# Binding a strand edge in a PepSY domain

The target was a PepSY domain-containing protein from Synechococcales. Its site centred on an exposed β-strand that carries acidic side chains and lies beside a hydrophobic patch. The starting design was an 83-residue minibinder. Every structure and outcome here was computed, so the results are a model's predictions of binding and not measurements.

Target sequence: MATIALATALGLPAPTRADTTPDPARVVAQAPAPAITMQQAINTATEAVPGGRVIEIDLDREKGRVIWEALVESSTGRFEIYVDATTGQIVKKERDD

Starting binder: RPLPAYPPDARSRALIRDGRQVVVPVASEGAEVVFEGEVRRLGPVPVTDETVARIKAVMRANRDDPRAFFDAARRLIDEIRAQ

A model of the two together, with the target as the first chain:
Amino acid sequence: MATIALATALGLPAPTRADTTPDPARVVAQAPAPAITMQQAINTATEAVPGGRVIEIDLDREKGRVIWEALVESSTGRFEIYVDATTGQIVKKERDD
Amino acid sequence: RPLPAYPPDARSRALIRDGRQVVVPVASEGAEVVFEGEVRRLGPVPVTDETVARIKAVMRANRDDPRAFFDAARRLIDEIRAQ
Repeated sequence: MATIALATALGLPAPTRADTTPDPARVVAQAPAPAITMQQAINTATEAVPGGRVIEIDLDREKGRVIWEALVESSTGRFEIYVDATTGQIVKKERDD
Repeated sequence: RPLPAYPPDARSRALIRDGRQVVVPVASEGAEVVFEGEVRRLGPVPVTDETVARIKAVMRANRDDPRAFFDAARRLIDEIRAQ
């Protein structure tokens, strides 16, 4: 309890939620919010598979990074496209099945 | 105002079929999502691999019916919250 009372933190007058102050355990558990929206990731994944369309998309975490994982269906098969949610770069493309 | 920010711990699942997009966020403090033109709130619920896997299984069981996916996922989240 005494460690929760960070006296130097009293300089934070903002009426925000209690989780606006970094907590060491919280910082380790958190990844940045996605800068790339779901629709942007869908567009990127669609362009990566000719004639494809995204049928599923997941926002997940891998090794402290936030990743859009898109399943793209096409006439030649299904592909999983991994888009970095911070940069928008495709980091992996693999056949699903 | 810009699009809602995802909570830092969120792990979303979305199903896209026939021009319909259904999003089920899994976030420890809950999240708001638009479903059939209305804002719906889901959670709060612990963001664990088990919870996410159960939502993903519901998605896969309902790939051809996005409304059934959303309804089943919401029931599952409510069930977890009641425990």

The binder's first strand paired with the target's Ile55, Ile57 and Leu59 through backbone hydrogen bonds, with further contacts from its N-terminal loop, second strand and first helix. Each variant was made from the best design so far, called the parent, and compared with it. All edited residues belong to the binder.

## The paired strand and the loop before it

The first variant changed Asp9 to Lys and Arg11 to Ala. Loop residue Asp9 had only grazed the target's Arg61, while Arg11, on the first strand, formed a salt bridge with the target's Asp60. Predicted binding was weaker, and no reliable pose emerged. Alanine cannot make a salt bridge, and lysine may have been repelled by Arg61, so either edit could have been responsible.

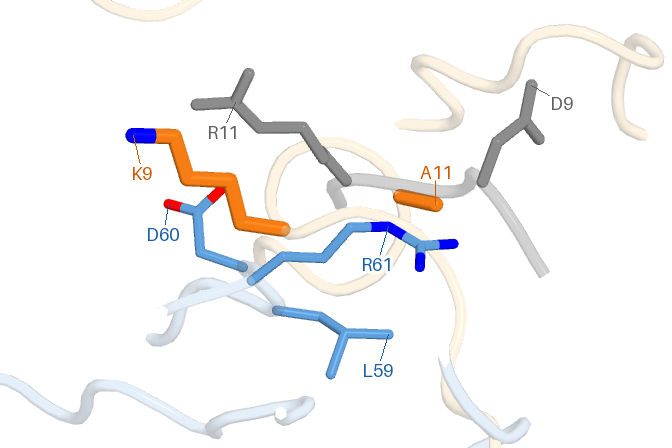
Arg11 to Ala and Asp9 to Lys, overlaid near target Leu59, Asp60 and Arg61, with old side chains gray, new ones orange and target residues blue. Throughout, dashed lines are the polar contacts of just the one model drawn; the text follows the consensus of the predictions, so the two can differ.

Further along the strand came Ala14 to Glu and Leu15 to Val. Ala14 had rested against the target's Met38 and paired with its Ile57 backbone; Leu15 lightly touched the target's Ile55 and Glu56. The variant scored below the parent and could not be placed with confidence. A carboxylate may have fitted poorly between a hydrophobic patch and an acidic strand.

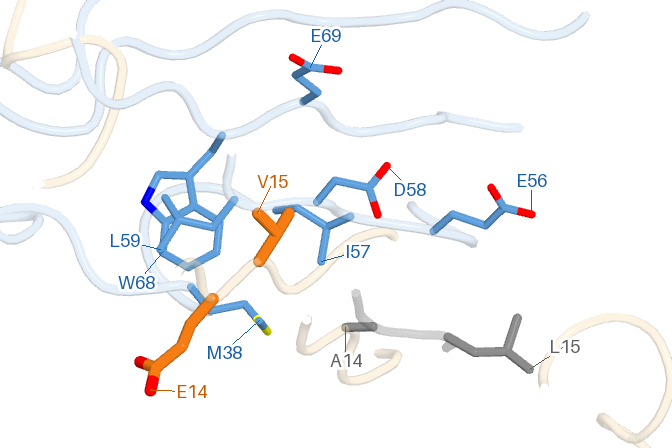
Ala14 to Glu and Leu15 to Val, overlaid near target Met38, Glu56, Ile57 and Asp58.

Another variant combined Tyr6 to Trp, Arg11 to Glu, Glu29 to Lys and Lys56 to Gln. Tyr6 had lain on the target's Pro34, Leu59 and Trp68. Arg11 and the helix residue Lys56 bridged to the target's Asp60 and Asp58, respectively, and Glu29 had no stable partner. The predicted effect was negative, with the pose uncertain. Removing positive charges opposite the aspartates, and reversing one, was a plausible cause.

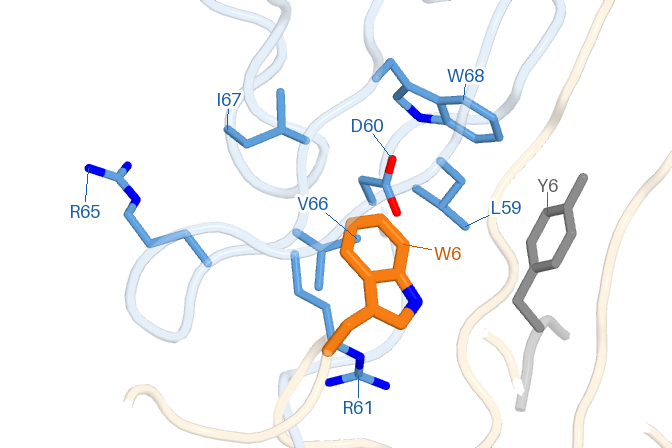
Tyr6 to Trp, overlaid near target Leu59, Arg61 and Trp68.

Ala10 to Gly, Ser12 to Tyr, Ala14 to Ser and Arg17 to Phe were tried together. Ala10 had brushed the target's Leu59 and Arg61, Ser12 and Ala14 paired with its Leu59 and Ile57, and Arg17 made no lasting contact. This was a poorer predicted binder, without a dependable pose. A tyrosine ring may have crowded the paired strands, although no edit was isolated.

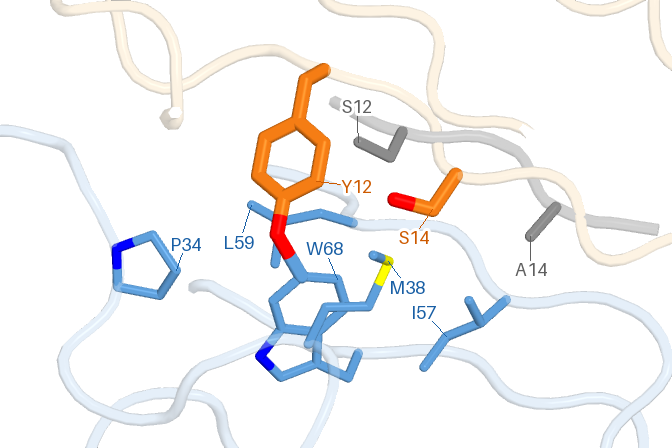
Ala14 to Ser and Ser12 to Tyr near target Pro34, Met38, Ile57, Leu59 and Trp68.

Next came Tyr6 to Lys, Arg13 to Met, Ala14 to Leu and Ile16 to Thr. Tyr6 and Ala14 had made the hydrophobic contacts already described, Arg13 bridged to the target's Asp58 and Asp60, and Ile16 nestled against its Ile42, Val54 and Ile55. The edits were predicted to impair binding, and the model settled on no pose. The smaller, polar threonine probably suited the hydrophobic patch less well, and methionine offered the aspartates no polar partner.

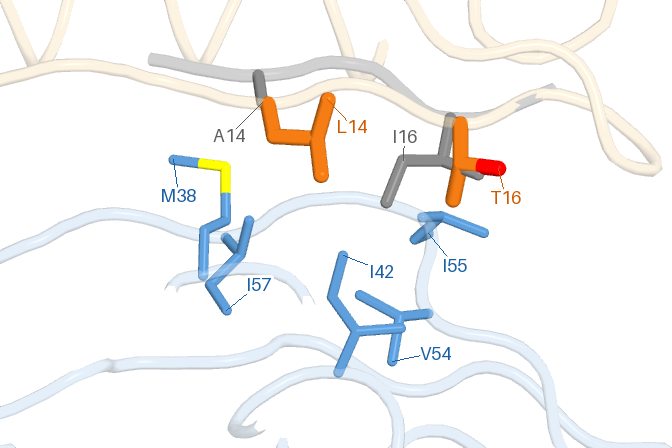
Ala14 to Leu and Ile16 to Thr near target Met38, Ile42, Val54, Ile55 and Ile57.

Tyr6 to Leu was paired with Arg11 to Phe, replacing the ring on the target's Pro34, Leu59 and Trp68 and the charge opposite its Asp60. The pair scored below the parent, and its placement was unreliable. Leucine preserved hydrophobic character, but phenylalanine could not pair with a carboxylate, which may have been the greater cost.

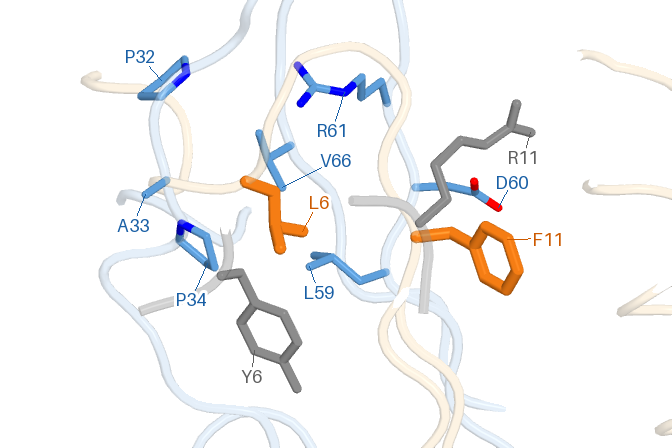
Tyr6 to Leu and Arg11 to Phe, overlaid near target Pro34, Leu59 and Asp60.

## The acidic face and its neighbours

One variant carried Leu15 to Pro, Ile16 to Val, Arg60 to Lys and Arg63 to Glu. Leu15 and the helix residue Arg60 had skimmed the target's Glu56, and Ile16 sat on the hydrophobic patch. Arg63 formed a salt bridge with Glu56, though it also lay near the target's Arg78. Binding was predicted to be weaker, and no convincing complex formed. Proline, which lacks a backbone NH, could have distorted the strand, while the new glutamate could have repelled Glu56.

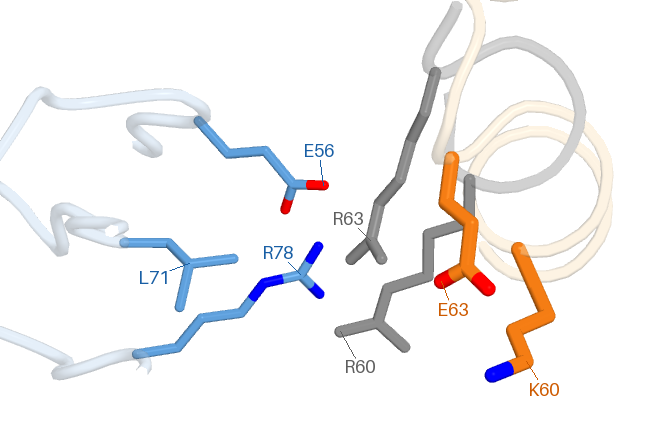
Arg63 to Glu and Arg60 to Lys, overlaid near target Glu56, Leu71 and Arg78.

Tyr6 to Phe then accompanied Arg11 to Phe, at the positions facing the target's Leu59 and Asp60, respectively. The predicted effect was negative, and the pose was unresolved. Since position 6 lost only a hydroxyl, suspicion fell on the missing Arg11 salt bridge, though that edit was never made alone.

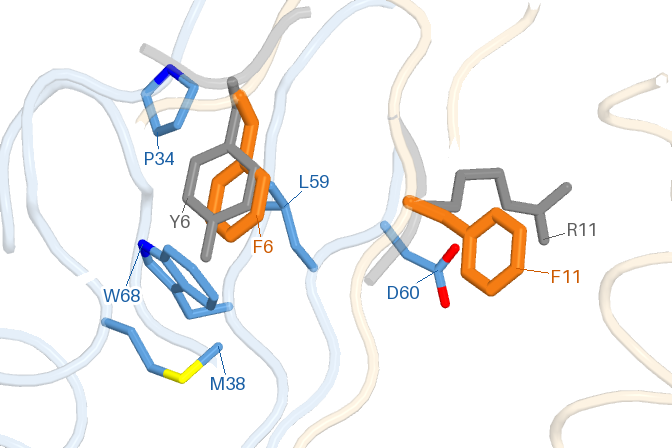
Tyr6 to Phe and Arg11 to Phe, overlaid near target Pro34, Leu59, Asp60 and Trp68.

In the helix, Met59 to Ile and Arg60 to Gln altered a residue that leaned on the target's Glu56 and another that just reached it. The result was a poorer predicted binder with no trustworthy pose. Branched isoleucine has less reach than methionine, and glutamine removed positive charge near an acidic surface; either might have mattered.

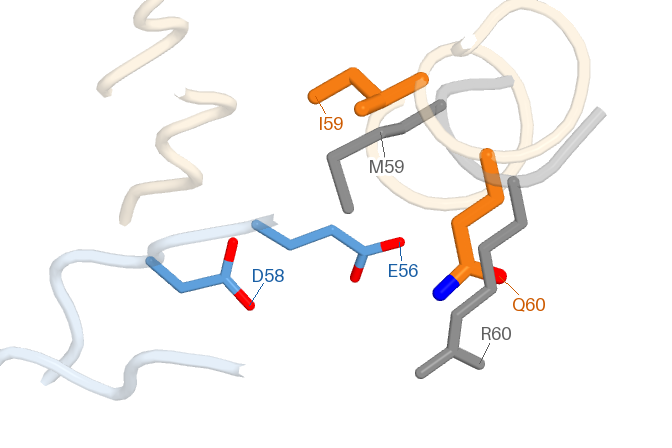
Arg60 to Gln and Met59 to Ile, overlaid near target Glu56 and Asp58.

Arg13 to His was combined with Gln21 to Arg, Val23 to Asp and Glu36 to Arg. Arg13 had engaged the target's Asp58 and Asp60. On the second strand, Val23 touched the target's Met38 and Gln21 grazed its Met38, Gln39 and Ile42, while Glu36 had no regular partner. The variant scored below the parent and lacked a credible pose. The available contacts did not single out a cause.

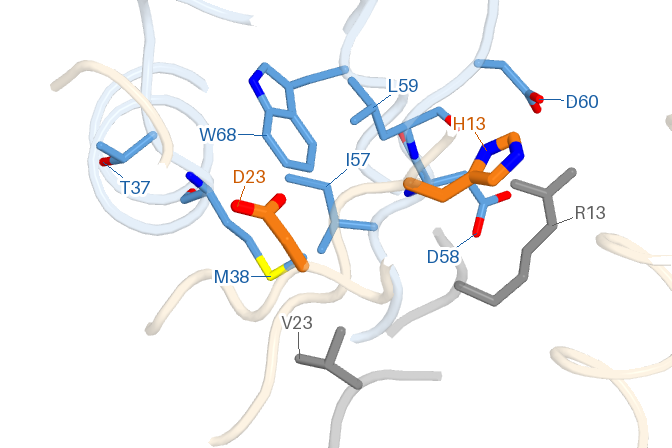
Arg13 to His and Val23 to Asp, overlaid near target Met38, Asp58 and Asp60.

Arg13 to His also appeared with Met59 to Arg, changing the strand residue that bridged to the target's aspartates and the helix residue lying against its Glu56. Predicted binding was much stronger, and this variant became the parent. In a shifted pose, Arg59 still lay against Glu56 but now formed salt bridges with both it and Asp58. His13 rested on Asp58 and hydrogen-bonded to it. The binder's Tyr6 and Pro25 gained contact with the target's Leu10, while Ala14 left Met38. A long, positive side chain probably suited the neighbouring carboxylates better than methionine, but the gain belonged to the two edits jointly.

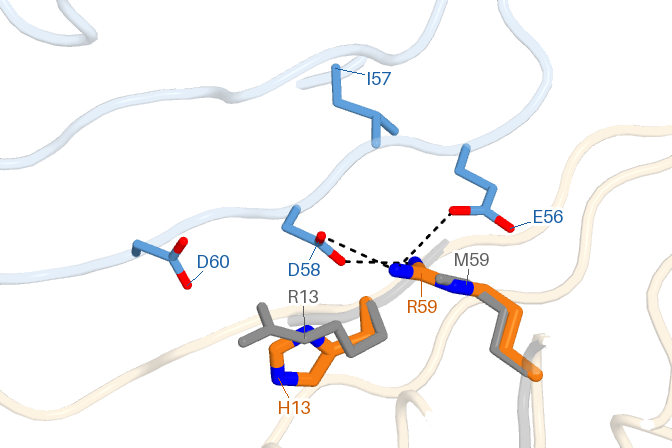
Arg13 to His and Met59 to Arg, overlaid near target Glu56, Ile57, Asp58 and Asp60.

## The flanking loop and hydrophobic patch

The following edits were Ala5 to Leu, Pro7 to Ala, Ala14 to Ser and Val23 to Asp. In the new parent, Ala5 had brushed the target's Gln30 and Ala31, and Pro7 its Leu6 and Arg61. Ala14 paired with the target's Ile57, and Val23 touched its Leu12 and Met38. The set was predicted to improve binding and was carried forward as the parent.

The pose moved again. Leu5 settled against Gln30, Ala7 stayed peripheral, Ser14 added packing on Ile57 to its backbone bond, and Asp23 retained contact with Met38. The contacts with the target's Leu10 and the His13 hydrogen bond disappeared. Closer packing at positions 5 and 14 may have outweighed those losses. Ser14 and Asp23 had both occurred in lower-scoring variants, a reminder that a combined result does not judge each edit.

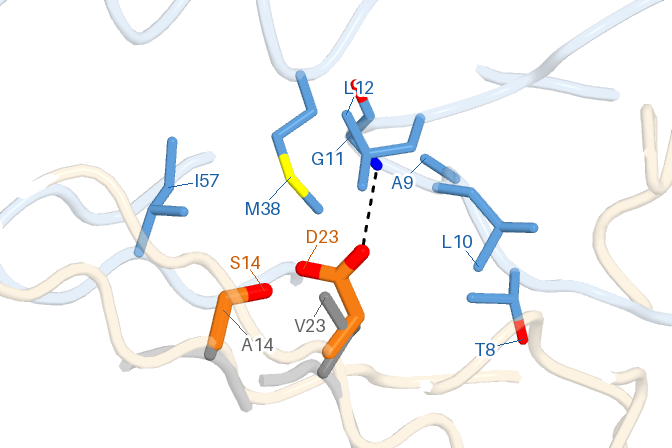
Ala14 to Ser and Val23 to Asp near target Leu10, Leu12, Met38 and Ile57.

Arg17 to Gln, Gln21 to Tyr, Val34 to Tyr and Lys56 to Pro came next. Arg17 had sat near the like-charged Arg53 of the target, Gln21 skimmed the hydrophobic patch, Val34 made no stable contact, and Lys56 bridged to the target's Asp58. The variant scored far below the parent, with no secure pose. Proline removed a charge and could have disrupted the helix, perhaps masking any relief of repulsion at position 17.

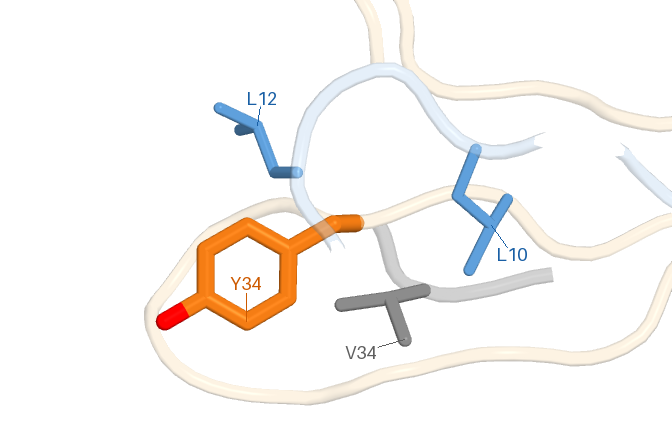
Val34 to Tyr, overlaid near target Leu10 and Leu12.

A further variant held Arg1 to Tyr, Asp9 to Asn, Ser12 to Ala and Val33 to Ile. Arg1 and Val33 had lacked consistent partners, Asp9 grazed the target's Arg61, and Ser12 paired with its Leu59. Predicted binding was much weaker, and the pose was uncertain. The contacts offered little explanation, since alanine can make the same backbone bond as serine.

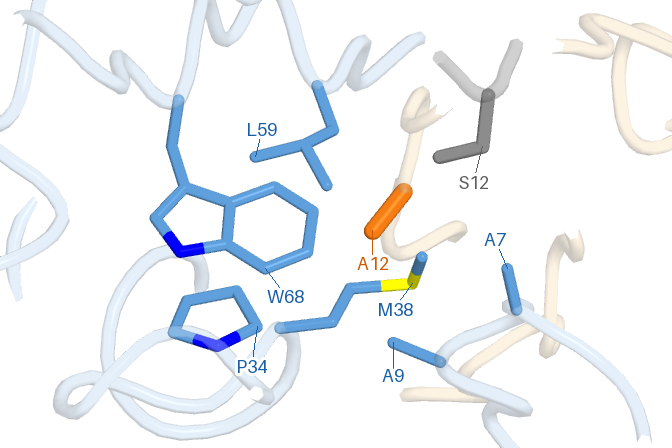
Ser12 to Ala, overlaid near target Pro34, Met38, Leu59 and Trp68.

Pro2 to Arg and Tyr6 to Gly both lay in the N-terminal loop, where Pro2 had lightly touched the target's Arg17 and Tyr6 covered its Ala33, Pro34 and Leu59. Predicted binding was essentially unchanged, and the parent was retained. Arg2 found no stable partner and Gly6 made only glancing contacts. As the pose shifted, however, the binder's Leu5 moved onto Leu59 and formed a backbone hydrogen bond to the target's Arg61, replacing the one from Pro8. Glycine's flexibility may have let a neighbour stand in for the lost ring.

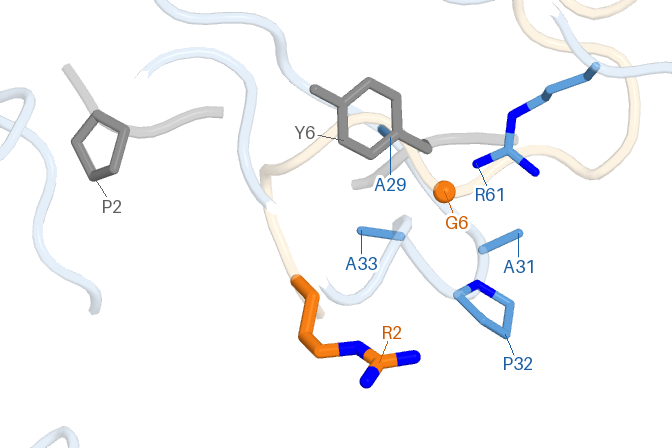
Tyr6 to Gly and Pro2 to Arg, overlaid near target Ala31, Pro32, Ala33 and Arg61.

Pro2 to Glu and Tyr6 to Ala revisited those loop contacts, together with His13 to Met and Glu32 to Arg. His13 had rested on the target's Asp58, and Glu32 had no steady partner. The predicted effect was strongly negative, and no reliable complex emerged. Alanine may not have allowed the rearrangement seen with glycine, or methionine may have suited the aspartate poorly.

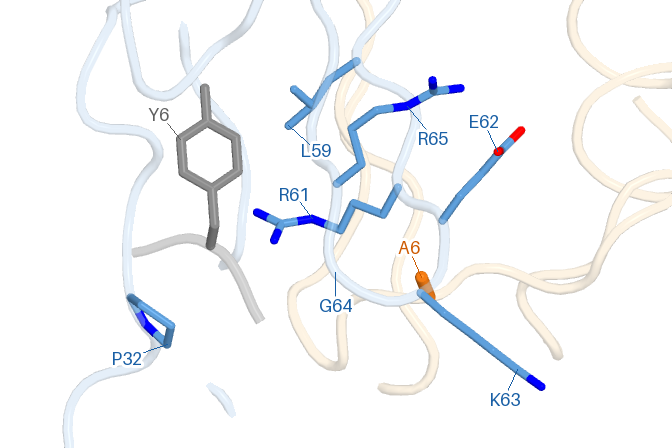
Tyr6 to Ala, overlaid near target Pro32, Leu59 and Arg61.

Asp9 to Val, Ile16 to Val, Asp23 to Leu and Pro25 to Thr formed another set. Asp9 had brushed the target's Arg61, Ile16 lay on its Ile42 and Ile55, Asp23 touched its Met38, and Pro25 had no lasting contact. This was a much poorer predicted binder. Val16 kept its packing and backbone bond with Ile55 but no longer reached Ile42, while Val9, Leu23 and Thr25 found no stable partners. In the altered pose His13 regained its hydrogen bond, but Tyr6 left the target's Leu59, and Pro8 and Ala10 lost their backbone bonds to Arg61. Weaker anchoring at both ends of the strand probably contributed.

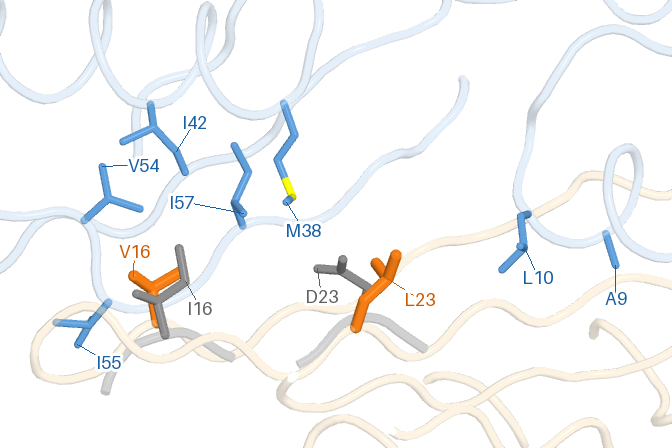
Ile16 to Val and Asp23 to Leu near target Met38, Ile42, Val54 and Ile55.

## The interface as a whole

The best design carried Ala5 to Leu, Pro7 to Ala, Arg13 to His, Ala14 to Ser, Val23 to Asp and Met59 to Arg. Its predicted binding was much stronger than that of the starting design, and its interface was modelled with confidence.

Final binder: RPLPLYAPDARSHSLIRDGRQVDVPVASEGAEVVFEGEVRRLGPVPVTDETVARIKAVRRANRDDPRAFFDAARRLIDEIRAQ

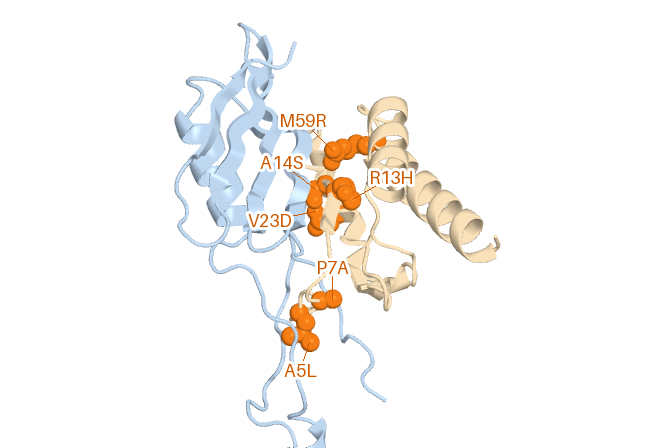
The final complex, with the target pale blue, the binder pale orange and side chains that differ from the start shown as orange spheres.

The predictions favored a strand paired through binder positions 12, 14 and 16 with the target's Leu59, Ile57 and Ile55. Small side chains, both serine in the best design, suited positions 12 and 14, while isoleucine at 16 reached the target's Ile42. Across the acidic face, the favored arrangement placed the binder's Arg11 at Asp60, His13 and Lys56 at Asp58, and Arg59 between Glu56 and Asp58. At the margins, the binder's Asp23 touched Met38, Leu5 met Gln30, and loop backbone groups bonded to Arg61. Tyr6 covered the target's Leu59, although a rearranged loop could apparently do without it.

The predictions argued against removing or reversing the charges at binder positions 11 and 56, adding bulk at 12 or 14, shortening Ile16, and putting proline into the paired strand or helix. Because every variant combined edits, these preferences remained inferences about individual residues.